# Substitutions in an antibody Fv directed at a GIY-YIG domain-containing protein

The target is a GIY-YIG domain-containing protein from Bacteroidota.

Target sequence: MYTVYVLHSLVYDKIYIGYTGNLANRLLSHNELSTKGWTVRYRPWDLLYQEEYTSKEEALRRERELKSAQGRVFIRGLLV

Starting Fv, with heavy (H:) and light (L:) chains each numbered sequentially: VH: EVQLQQSGPVLVKPGASVKISCKASGYMVPSGHIHWVRQSNGKSLEWIGRIKIKNGDESYKHNFKDKASLTVDKSSSTAYMELHSLTSEDSAVYYCARTQFPYWGQGTTLTVSS VL: QAVVTQESALTTSPGETVTLTCRSSTGFVSYPPALNWVQEKPDHLFTGLIAGASLHLPGVPARFSGSLIGDKAALTITGAQTEDEAIYFCALVRKGNSVFGGGTKLTVL

Predicted starting complex, target first:
Amino acid sequence: MYTVYVLHSLVYDKIYIGYTGNLANRLLSHNELSTKGWTVRYRPWDLLYQEEYTSKEEALRRERELKSAQGRVFIRGLLV
Amino acid sequence: EVQLQQSGPVLVKPGASVKISCKASGYMVPSGHIHWVRQSNGKSLEWIGRIKIKNGDESYKHNFKDKASLTVDKSSSTAYMELHSLTSEDSAVYYCARTQFPYWGQGTTLTVSS
Amino acid sequence: QAVVTQESALTTSPGETVTLTCRSSTGFVSYPPALNWVQEKPDHLFTGLIAGASLHLPGVPARFSGSLIGDKAALTITGAQTEDEAIYFCALVRKGNSVFGGGTKLTVL
């Protein structure tokens, strides 16, 4: 099972889109355990949206779709 | 799979208040907003407002600001809409919906009759 | 306030391509617009189809597509099926509010 997820940083008004096989561990890494990377700079992160897929290929395709202009309009719509 | 379960149909007299519930179940998602929409006369849809599950932040369509009050109980993942000072013109089916309308509740029929 | 306009009814046949349109009286102020398509089937069964004018929502059949044509948004069903008989609403998000069109009743004969 793969999860495509969307995070929102309320303080910095940033959106992060990713996928993972283990959402709980990945959220912990973004918010606490990682010491480097783009998301560390904009903590804390809230989970805003997620979708589940049985294959990695489907999850990757969907992640790309959510990163498109249409996907970002949809995601920003979740915040209003 | 996310499911939205709404409370059952309600019949009340004019002037009453009612409270409609919308419970999110299935996979535990800690974020999201619950939107409320009503359908009158079998076709017309009106957006009423929304509430953020995480912090209870609410927003309303102008004409519903004094008609509706939205709340959320985070521990049970249940959103509520209270409707005030009901008239027969408020008779409709009321829906909750999540994440800009991909998932809708089954609807709650409200009948206001003298 | 914006007024969102849709055809009141359209008829098609199984296998045909049909296009439903959606127009805003104030036009689209951003590209892509925050415009959603929703399907209502009998017994008040509502399902989201398209967001952001063209993004498929989870589980939506590939025969549904969203696009912009001139000053209108379009929902196209390529190879309509009998189960596609429904009412289709477009919703435009403006300044945090959603404005729904009047809905298009699609009949599939």

All structures and effects on binding are computed rather than measured, and may be mistaken.

## 1. L:Leu57Val

The CDR-L2 substitution L:Leu57Val gives a predicted loss relative to the starting design, which remains the incumbent. The leucine rests against Phe74 of the target (whose residues carry no prefix). The valine design cannot be placed with confidence, but its shorter, β-branched side chain may fail to reach the ring.

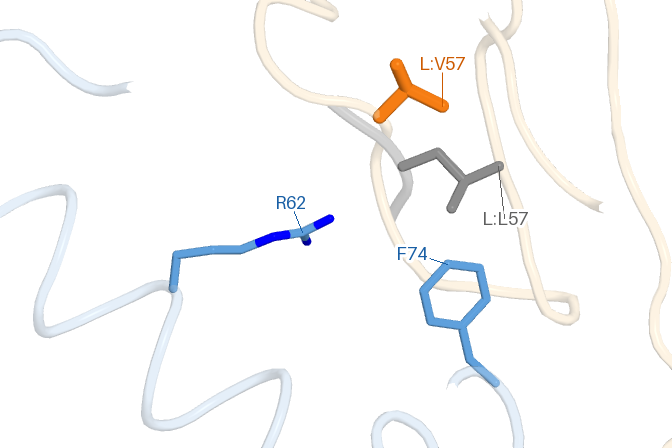
L:Leu57Val near Arg62 and Phe74, with the old side chain in gray, the new one in orange and target residues in blue. Here and below, any dashes link polar atoms that lie close in one sampled model; some don't hold up in repeat predictions, and the text doesn't count them.

## 2. L:Ser54Pro

With L:Ser54Pro, predicted binding is much weaker. In the incumbent, this CDR-L2 serine forms a hydrogen bond with Gln70. Proline removes the hydroxyl and constrains the backbone, so it could distort a loop whose next residues also meet the target. No reliable pose is available to check this.

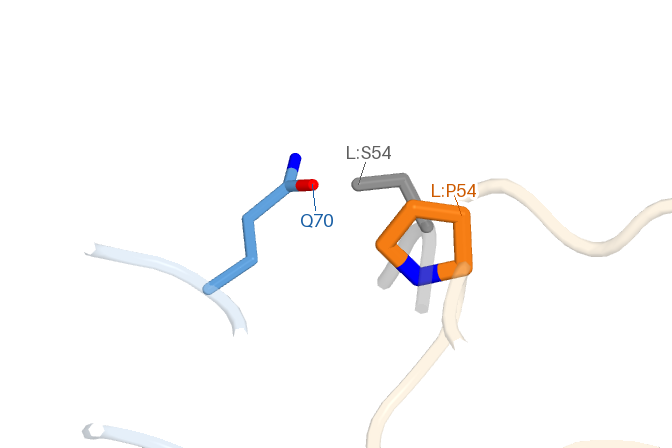
L:Ser54Pro beside Gln70 of the target.

## 3. L:Ala51Tyr

L:Ala51Tyr produces a large predicted loss. Although it belongs to the framework, the alanine lies directly against Phe74. The tyrosine design has no dependable pose; plausibly, a space that suits a methyl group cannot admit a phenol ring.

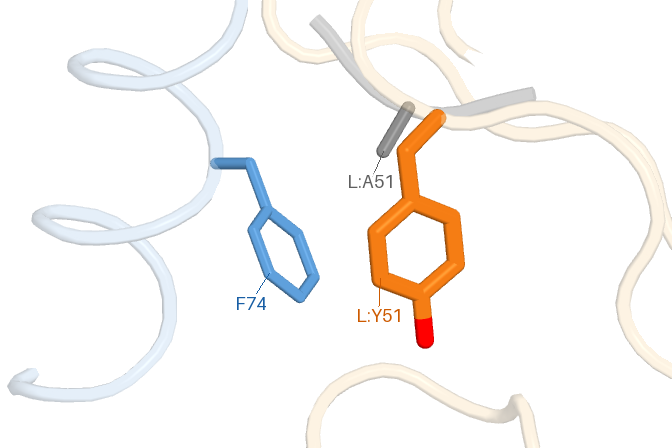
L:Ala51Tyr beside Phe74 of the target.

## 4. H:Ser31Ala

Predicted affinity is essentially unchanged by H:Ser31Ala, and the incumbent stands. The CDR-H1 serine hydrogen-bonds to the Leu47 backbone and touches Leu48. Alanine keeps the Leu48 contact and bonds to Leu47 backbone to backbone, which needs no hydroxyl. H:Val29 loses Gln50, and the bond from L:Ser54 to Gln70 also disappears, suggesting that this bond alone does not explain design 2.

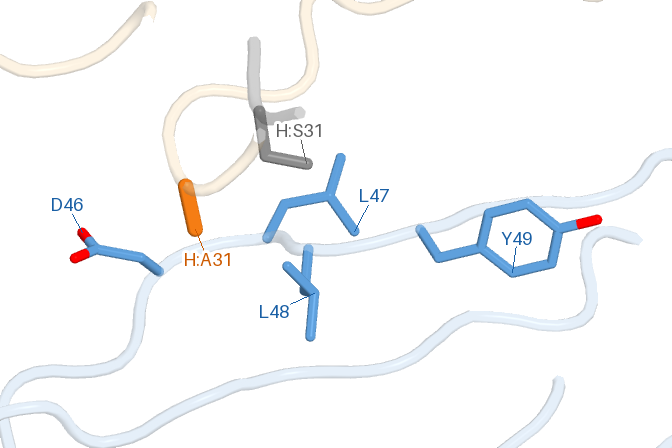
H:Ser31Ala with target residues Asp46, Leu47, Leu48 and Tyr49.

## 5. L:Ser54Leu

L:Ser54Leu lowers predicted affinity. Leucine cannot reproduce the serine's hydrogen bond to Gln70, and the complex is too uncertain to show what it does instead. Together with the larger loss for proline, this suggests that the site suits a small, polar residue that leaves the backbone unconstrained.

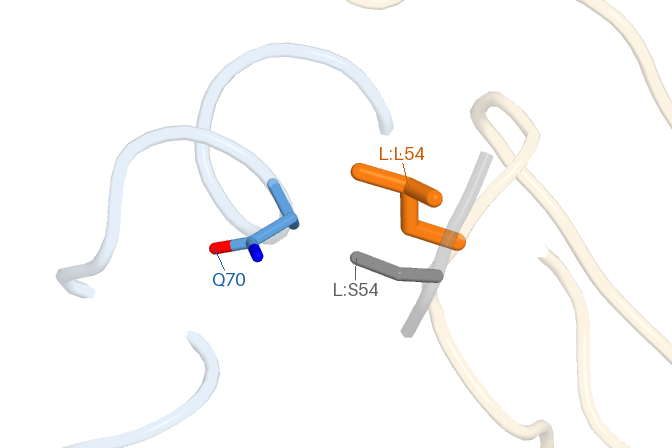
L:Ser54Leu beside Gln70 of the target.

## 6. H:Pro30Ala

H:Pro30Ala leaves predicted binding about the same and is not adopted. Proline contacts Leu47, whereas alanine sits against Asp46. H:Val29 loses Gln50, and H:Ser31 loses its bond to the Leu47 backbone. CDR-H1 appears able to lie along this target strand in more than one comparable way.

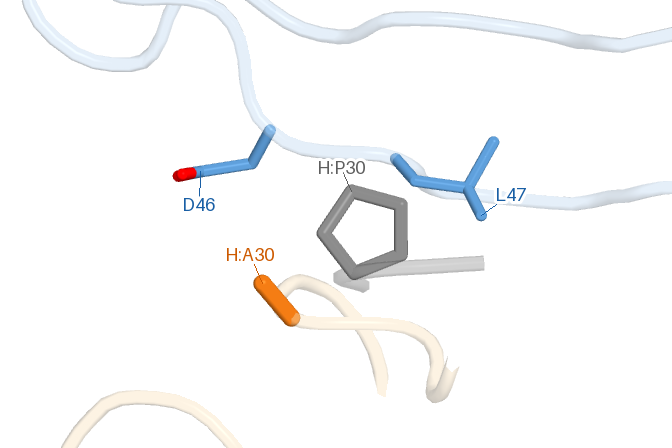
H:Pro30Ala near Asp46 and Leu47, with the old binder superimposed on the new pose.

## 7. H:Val29Ser and L:Ala34Leu

Together, H:Val29Ser and L:Ala34Leu bring a predicted gain, and this design becomes the incumbent. Where valine lies against Leu47 and Gln50, serine hydrogen-bonds to the Leu47 backbone and touches Leu48. In CDR-L1, the alanine has no persistent target contact, but leucine reaches Val73 and Gly77.

Neighbouring contacts shift too. H:Tyr27 meets Leu47, H:Pro30 meets Asp46, and H:Lys54 stops packing against Asp46. H:Ser31 exchanges its Leu47 and Leu48 contacts for a hydrogen bond to His8. Either polar pairing with the strand or added nonpolar cover on the helix could account for the gain; the two substitutions are not tested separately.

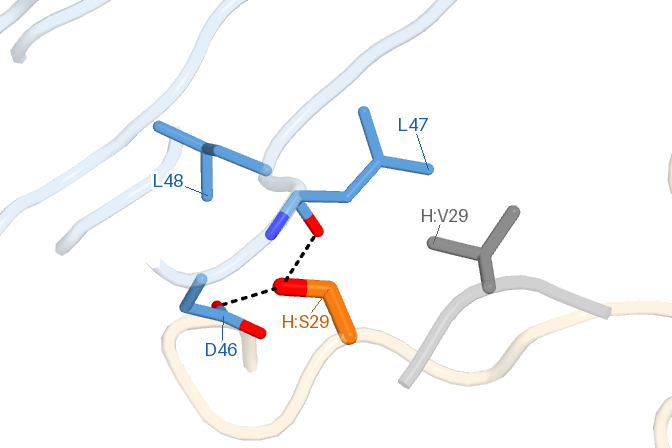
H:Val29Ser near Asp46, Leu47 and Leu48, with the old binder superimposed on the new pose.

## 8. H:Ser31Thr

Against the new incumbent, H:Ser31Thr weakens predicted binding. Serine here hydrogen-bonds to His8 and Asp46, while threonine merely rests against Asp46. H:Pro30 also loses Asp46, and H:Lys54 loses Leu10. Since threonine retains a hydroxyl, its extra methyl may prevent that group from pointing toward its partners.

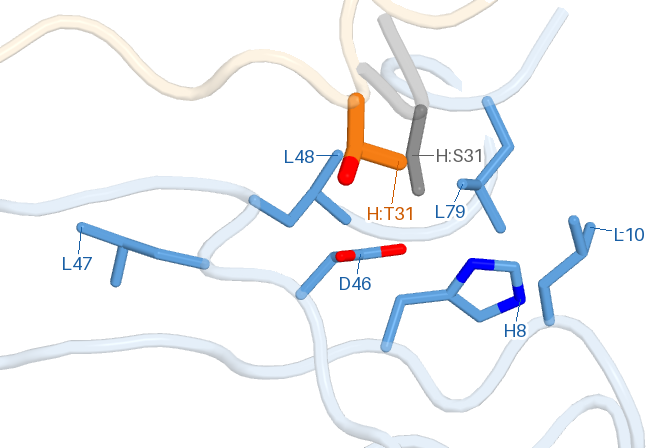
H:Ser31Thr among target residues including His8, Leu10 and Asp46.

## 9. H:Ser31Gln and L:His56Arg

Combining H:Ser31Gln with L:His56Arg results in a predicted loss. In the incumbent, H:Ser31 bonds to His8 and Asp46, and L:His56 makes a backbone hydrogen bond with Arg62. Glutamine may be too long for the first site, or the new arginine may repel Arg62. The pose is uncertain, and neither substitution can be singled out.

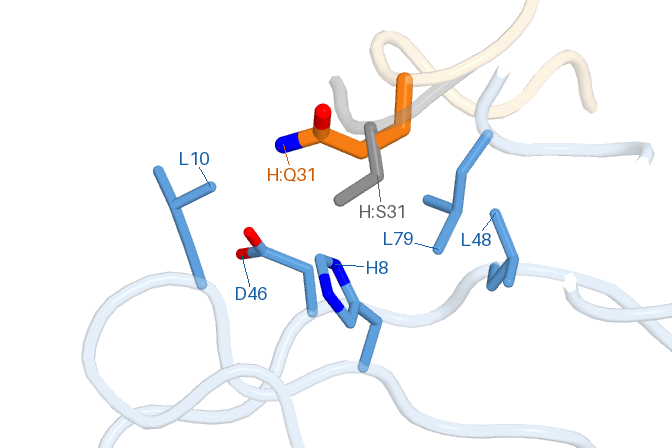
H:Ser31Gln among target residues including His8, Asp46 and Leu48.

## 10. L:Leu55Tyr

Predicted affinity is far lower with L:Leu55Tyr. This CDR-L2 leucine sits among the helical residues Glu65, Gly71 and Phe74. The tyrosine design yields no trustworthy pose, so this result alone cannot distinguish a problem with the ring from one with its hydroxyl.

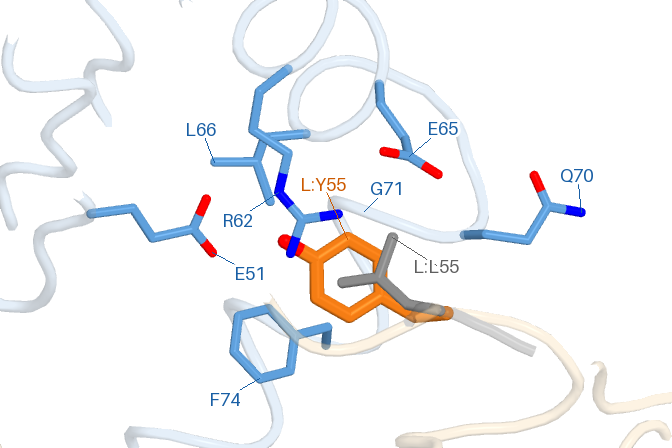
L:Leu55Tyr superimposed on the earlier design's pose, near Arg62, Glu65, Gly71 and Phe74.

## 11. L:Leu55Phe

L:Leu55Phe strengthens predicted binding and is carried forward. Phenylalanine keeps the contacts with Glu65, Gly71 and Phe74 and adds Arg62, Leu66 and Gln70, apparently filling the site more completely than leucine. Because a ring is accommodated, the loss with tyrosine probably comes from its hydroxyl, which may clash or be buried without a partner.

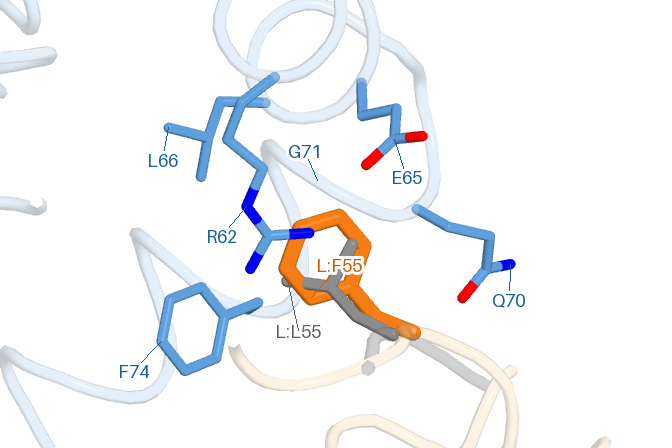
L:Leu55Phe with Arg62, Glu65, Leu66, Gln70, Gly71 and Phe74.

## 12. H:Ser31Gly and L:Ala51Leu

The pair H:Ser31Gly and L:Ala51Leu causes a large predicted loss. Glycine removes the side chain at the position that bonds to His8, while leucine adds bulk where alanine meets Phe74. The new contacts cannot be assigned reliably. Crowding at L:Ala51 would agree with design 3, although the glycine may also contribute.

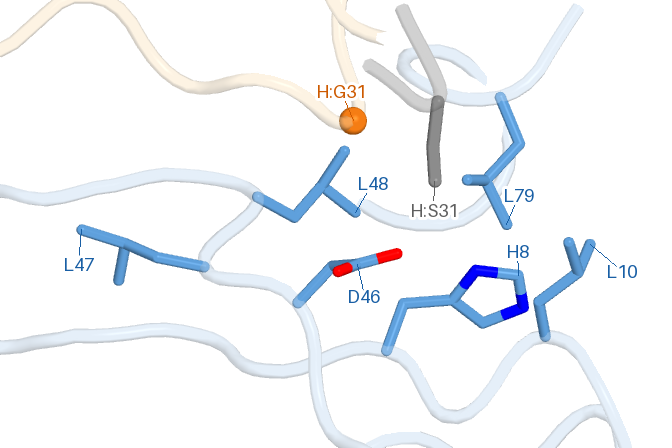
H:Ser31Gly among target residues including His8, Asp46 and Leu47.

## 13. H:Lys54Arg

Predicted affinity is higher with H:Lys54Arg, which joins the incumbent. The CDR-H2 lysine touches Leu10; arginine preserves that contact and adds a salt bridge to Asp46. As the charge is unchanged, the benefit probably reflects the reach and broader hydrogen-bonding geometry of the guanidinium group.

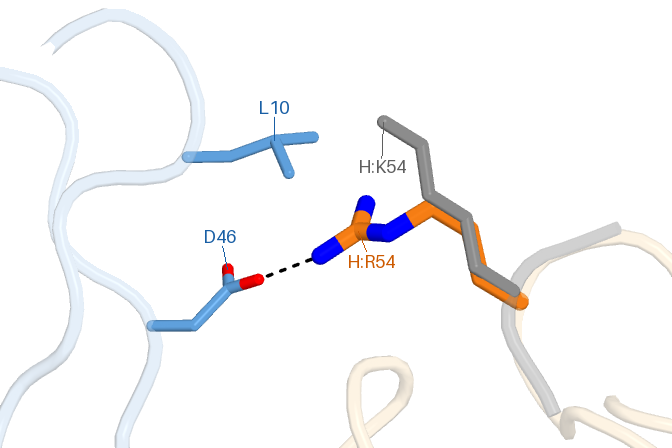
H:Lys54Arg with target residues Leu10 and Asp46.

## 14. L:Phe55Trp and L:Leu57Asn

When L:Phe55Trp accompanies L:Leu57Asn, predicted binding is much weaker. Tryptophan retains the phenylalanine's contacts except Gln70, while asparagine only grazes Arg62 and Phe74, in place of leucine's packing against that ring. L:Leu34 loses Val80, and H:Tyr27 gains a bond to the Leu47 backbone. Poorer nonpolar cover of Phe74 would fit design 1, but the bulkier tryptophan cannot be excluded.

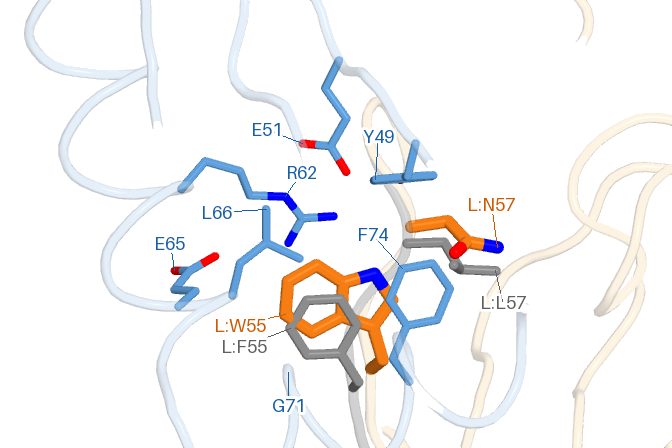
L:Phe55Trp and L:Leu57Asn among target residues including Arg62, Glu65, Leu66 and Phe74.

## 15. H:Gln100Met

H:Gln100Met yields a predicted gain and is retained. The CDR-H3 glutamine contacts Phe74 and Gly77 and hydrogen-bonds to the Phe74 backbone. Methionine gives up the bond but extends the packing to Leu78, suggesting that a flexible, nonpolar chain better suits this helical face. Elsewhere, H:Tyr27 and H:Ser29 gain bonds to Asp46 and H:Pro102 meets Tyr49, while H:Arg50 loses its bond to the Val80 backbone.

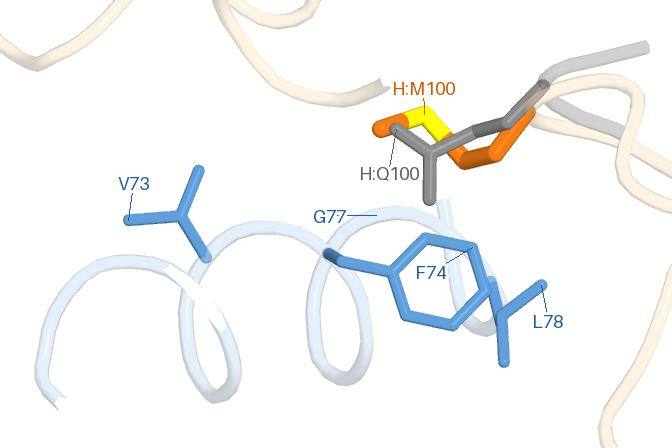
H:Gln100Met with Val73, Phe74, Gly77 and Leu78.

## 16. L:Val93Tyr

With L:Val93Tyr, predicted affinity is lower. The CDR-L3 valine scarcely reaches Val80, whereas tyrosine lies against it and bonds to its backbone, as H:Arg50 now does too. However, H:Pro102 loses Tyr49 and L:Leu34 loses Val80. New hydrogen bonds at the end of the target chain may be worth less than the packing they displace.

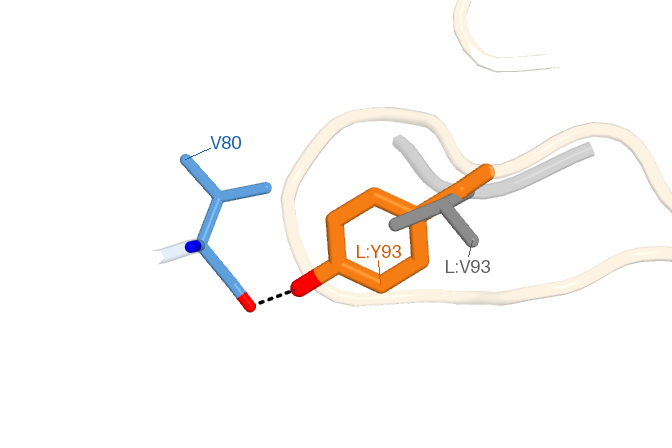
L:Val93Tyr beside Val80 of the target.

## 17. L:Phe55Ser

L:Phe55Ser leads to a large predicted loss. Serine hydrogen-bonds to Arg62 and still touches Phe74, but the contacts with Glu65, Leu66, Gln70 and Gly71 vanish, as does that between H:Pro102 and Tyr49. A polar bond seems a poor replacement for a ring that fills the site.

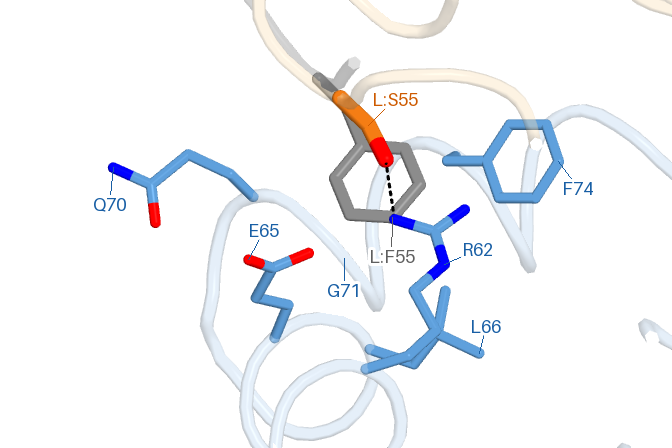
L:Phe55Ser with Arg62, Glu65, Leu66, Gln70, Gly71 and Phe74.

## 18. H:Thr99His

H:Thr99His makes no appreciable difference to predicted affinity, so the incumbent is kept. Threonine only brushes Gly77, Leu78 and Val80; histidine bonds to the Gly77 backbone and rests on Leu78. H:Glu1 gains a backbone hydrogen bond with Glu52, and H:Arg54 regains its salt bridge to Asp46. Meanwhile, H:Tyr27 and H:Ser29 lose their bonds to Asp46, and H:Ser31 its bond to His8. These changes plausibly cancel.

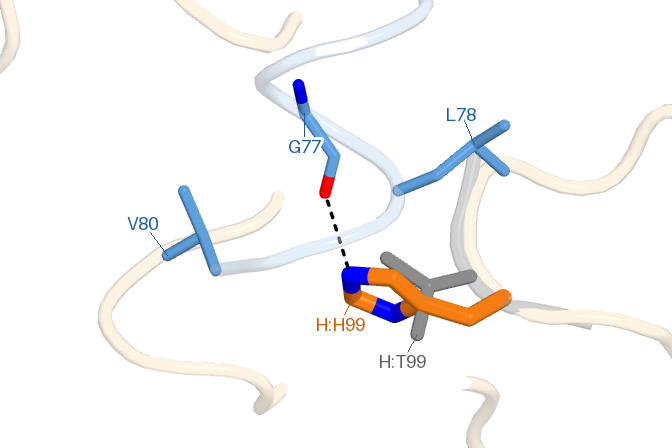
H:Thr99His with Gly77, Leu78 and Val80.

## The final design and what the predictions favor

Design 15 is the best overall, with far stronger predicted binding than the start. It carries H:Val29Ser, H:Lys54Arg, H:Gln100Met, L:Ala34Leu and L:Leu55Phe.

Final sequence: VH: EVQLQQSGPVLVKPGASVKISCKASGYMSPSGHIHWVRQSNGKSLEWIGRIKIRNGDESYKHNFKDKASLTVDKSSSTAYMELHSLTSEDSAVYYCARTMFPYWGQGTTLTVSS VL: QAVVTQESALTTSPGETVTLTCRSSTGFVSYPPLLNWVQEKPDHLFTGLIAGASFHLPGVPARFSGSLIGDKAALTITGAQTEDEAIYFCALVRKGNSVFGGGTKLTVL

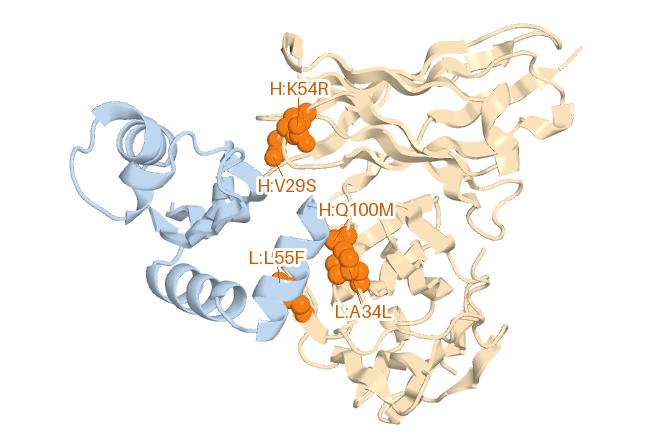
The whole final complex, with the target in pale blue, the binder in pale orange and side chains that differ from the start as orange spheres.

The predictions favor closely fitted nonpolar side chains on the helical surface around Phe74. L:Phe55 supplies a ring without a hydroxyl, L:Leu57 an aliphatic chain long enough to reach, and L:Ala51 a small group where room appears scarce. H:Met100 extends this cover to Gly77 and Leu78, and L:Leu34 to Val80. Beside Gln70, the small, polar L:Ser54 is preferred.

Along the strand from Asp46 to Leu48, they favor compact hydrogen-bonding residues at H:Ser29 and H:Ser31, supported by H:Tyr27, although the benefit of H:Ser29 cannot be separated from that of L:Leu34. H:Arg54 is preferred to lysine, but its salt bridge is absent from the final model and so is an uncertain explanation.

The predictions argue against replacing L:Phe55 with tyrosine or serine, enlarging L:Ala51, shortening L:Leu57, exchanging L:Ser54 for proline or leucine, and branching H:Ser31. They also disfavor hydrogen bonds gained at the expense of existing packing, as with tyrosine in place of L:Val93.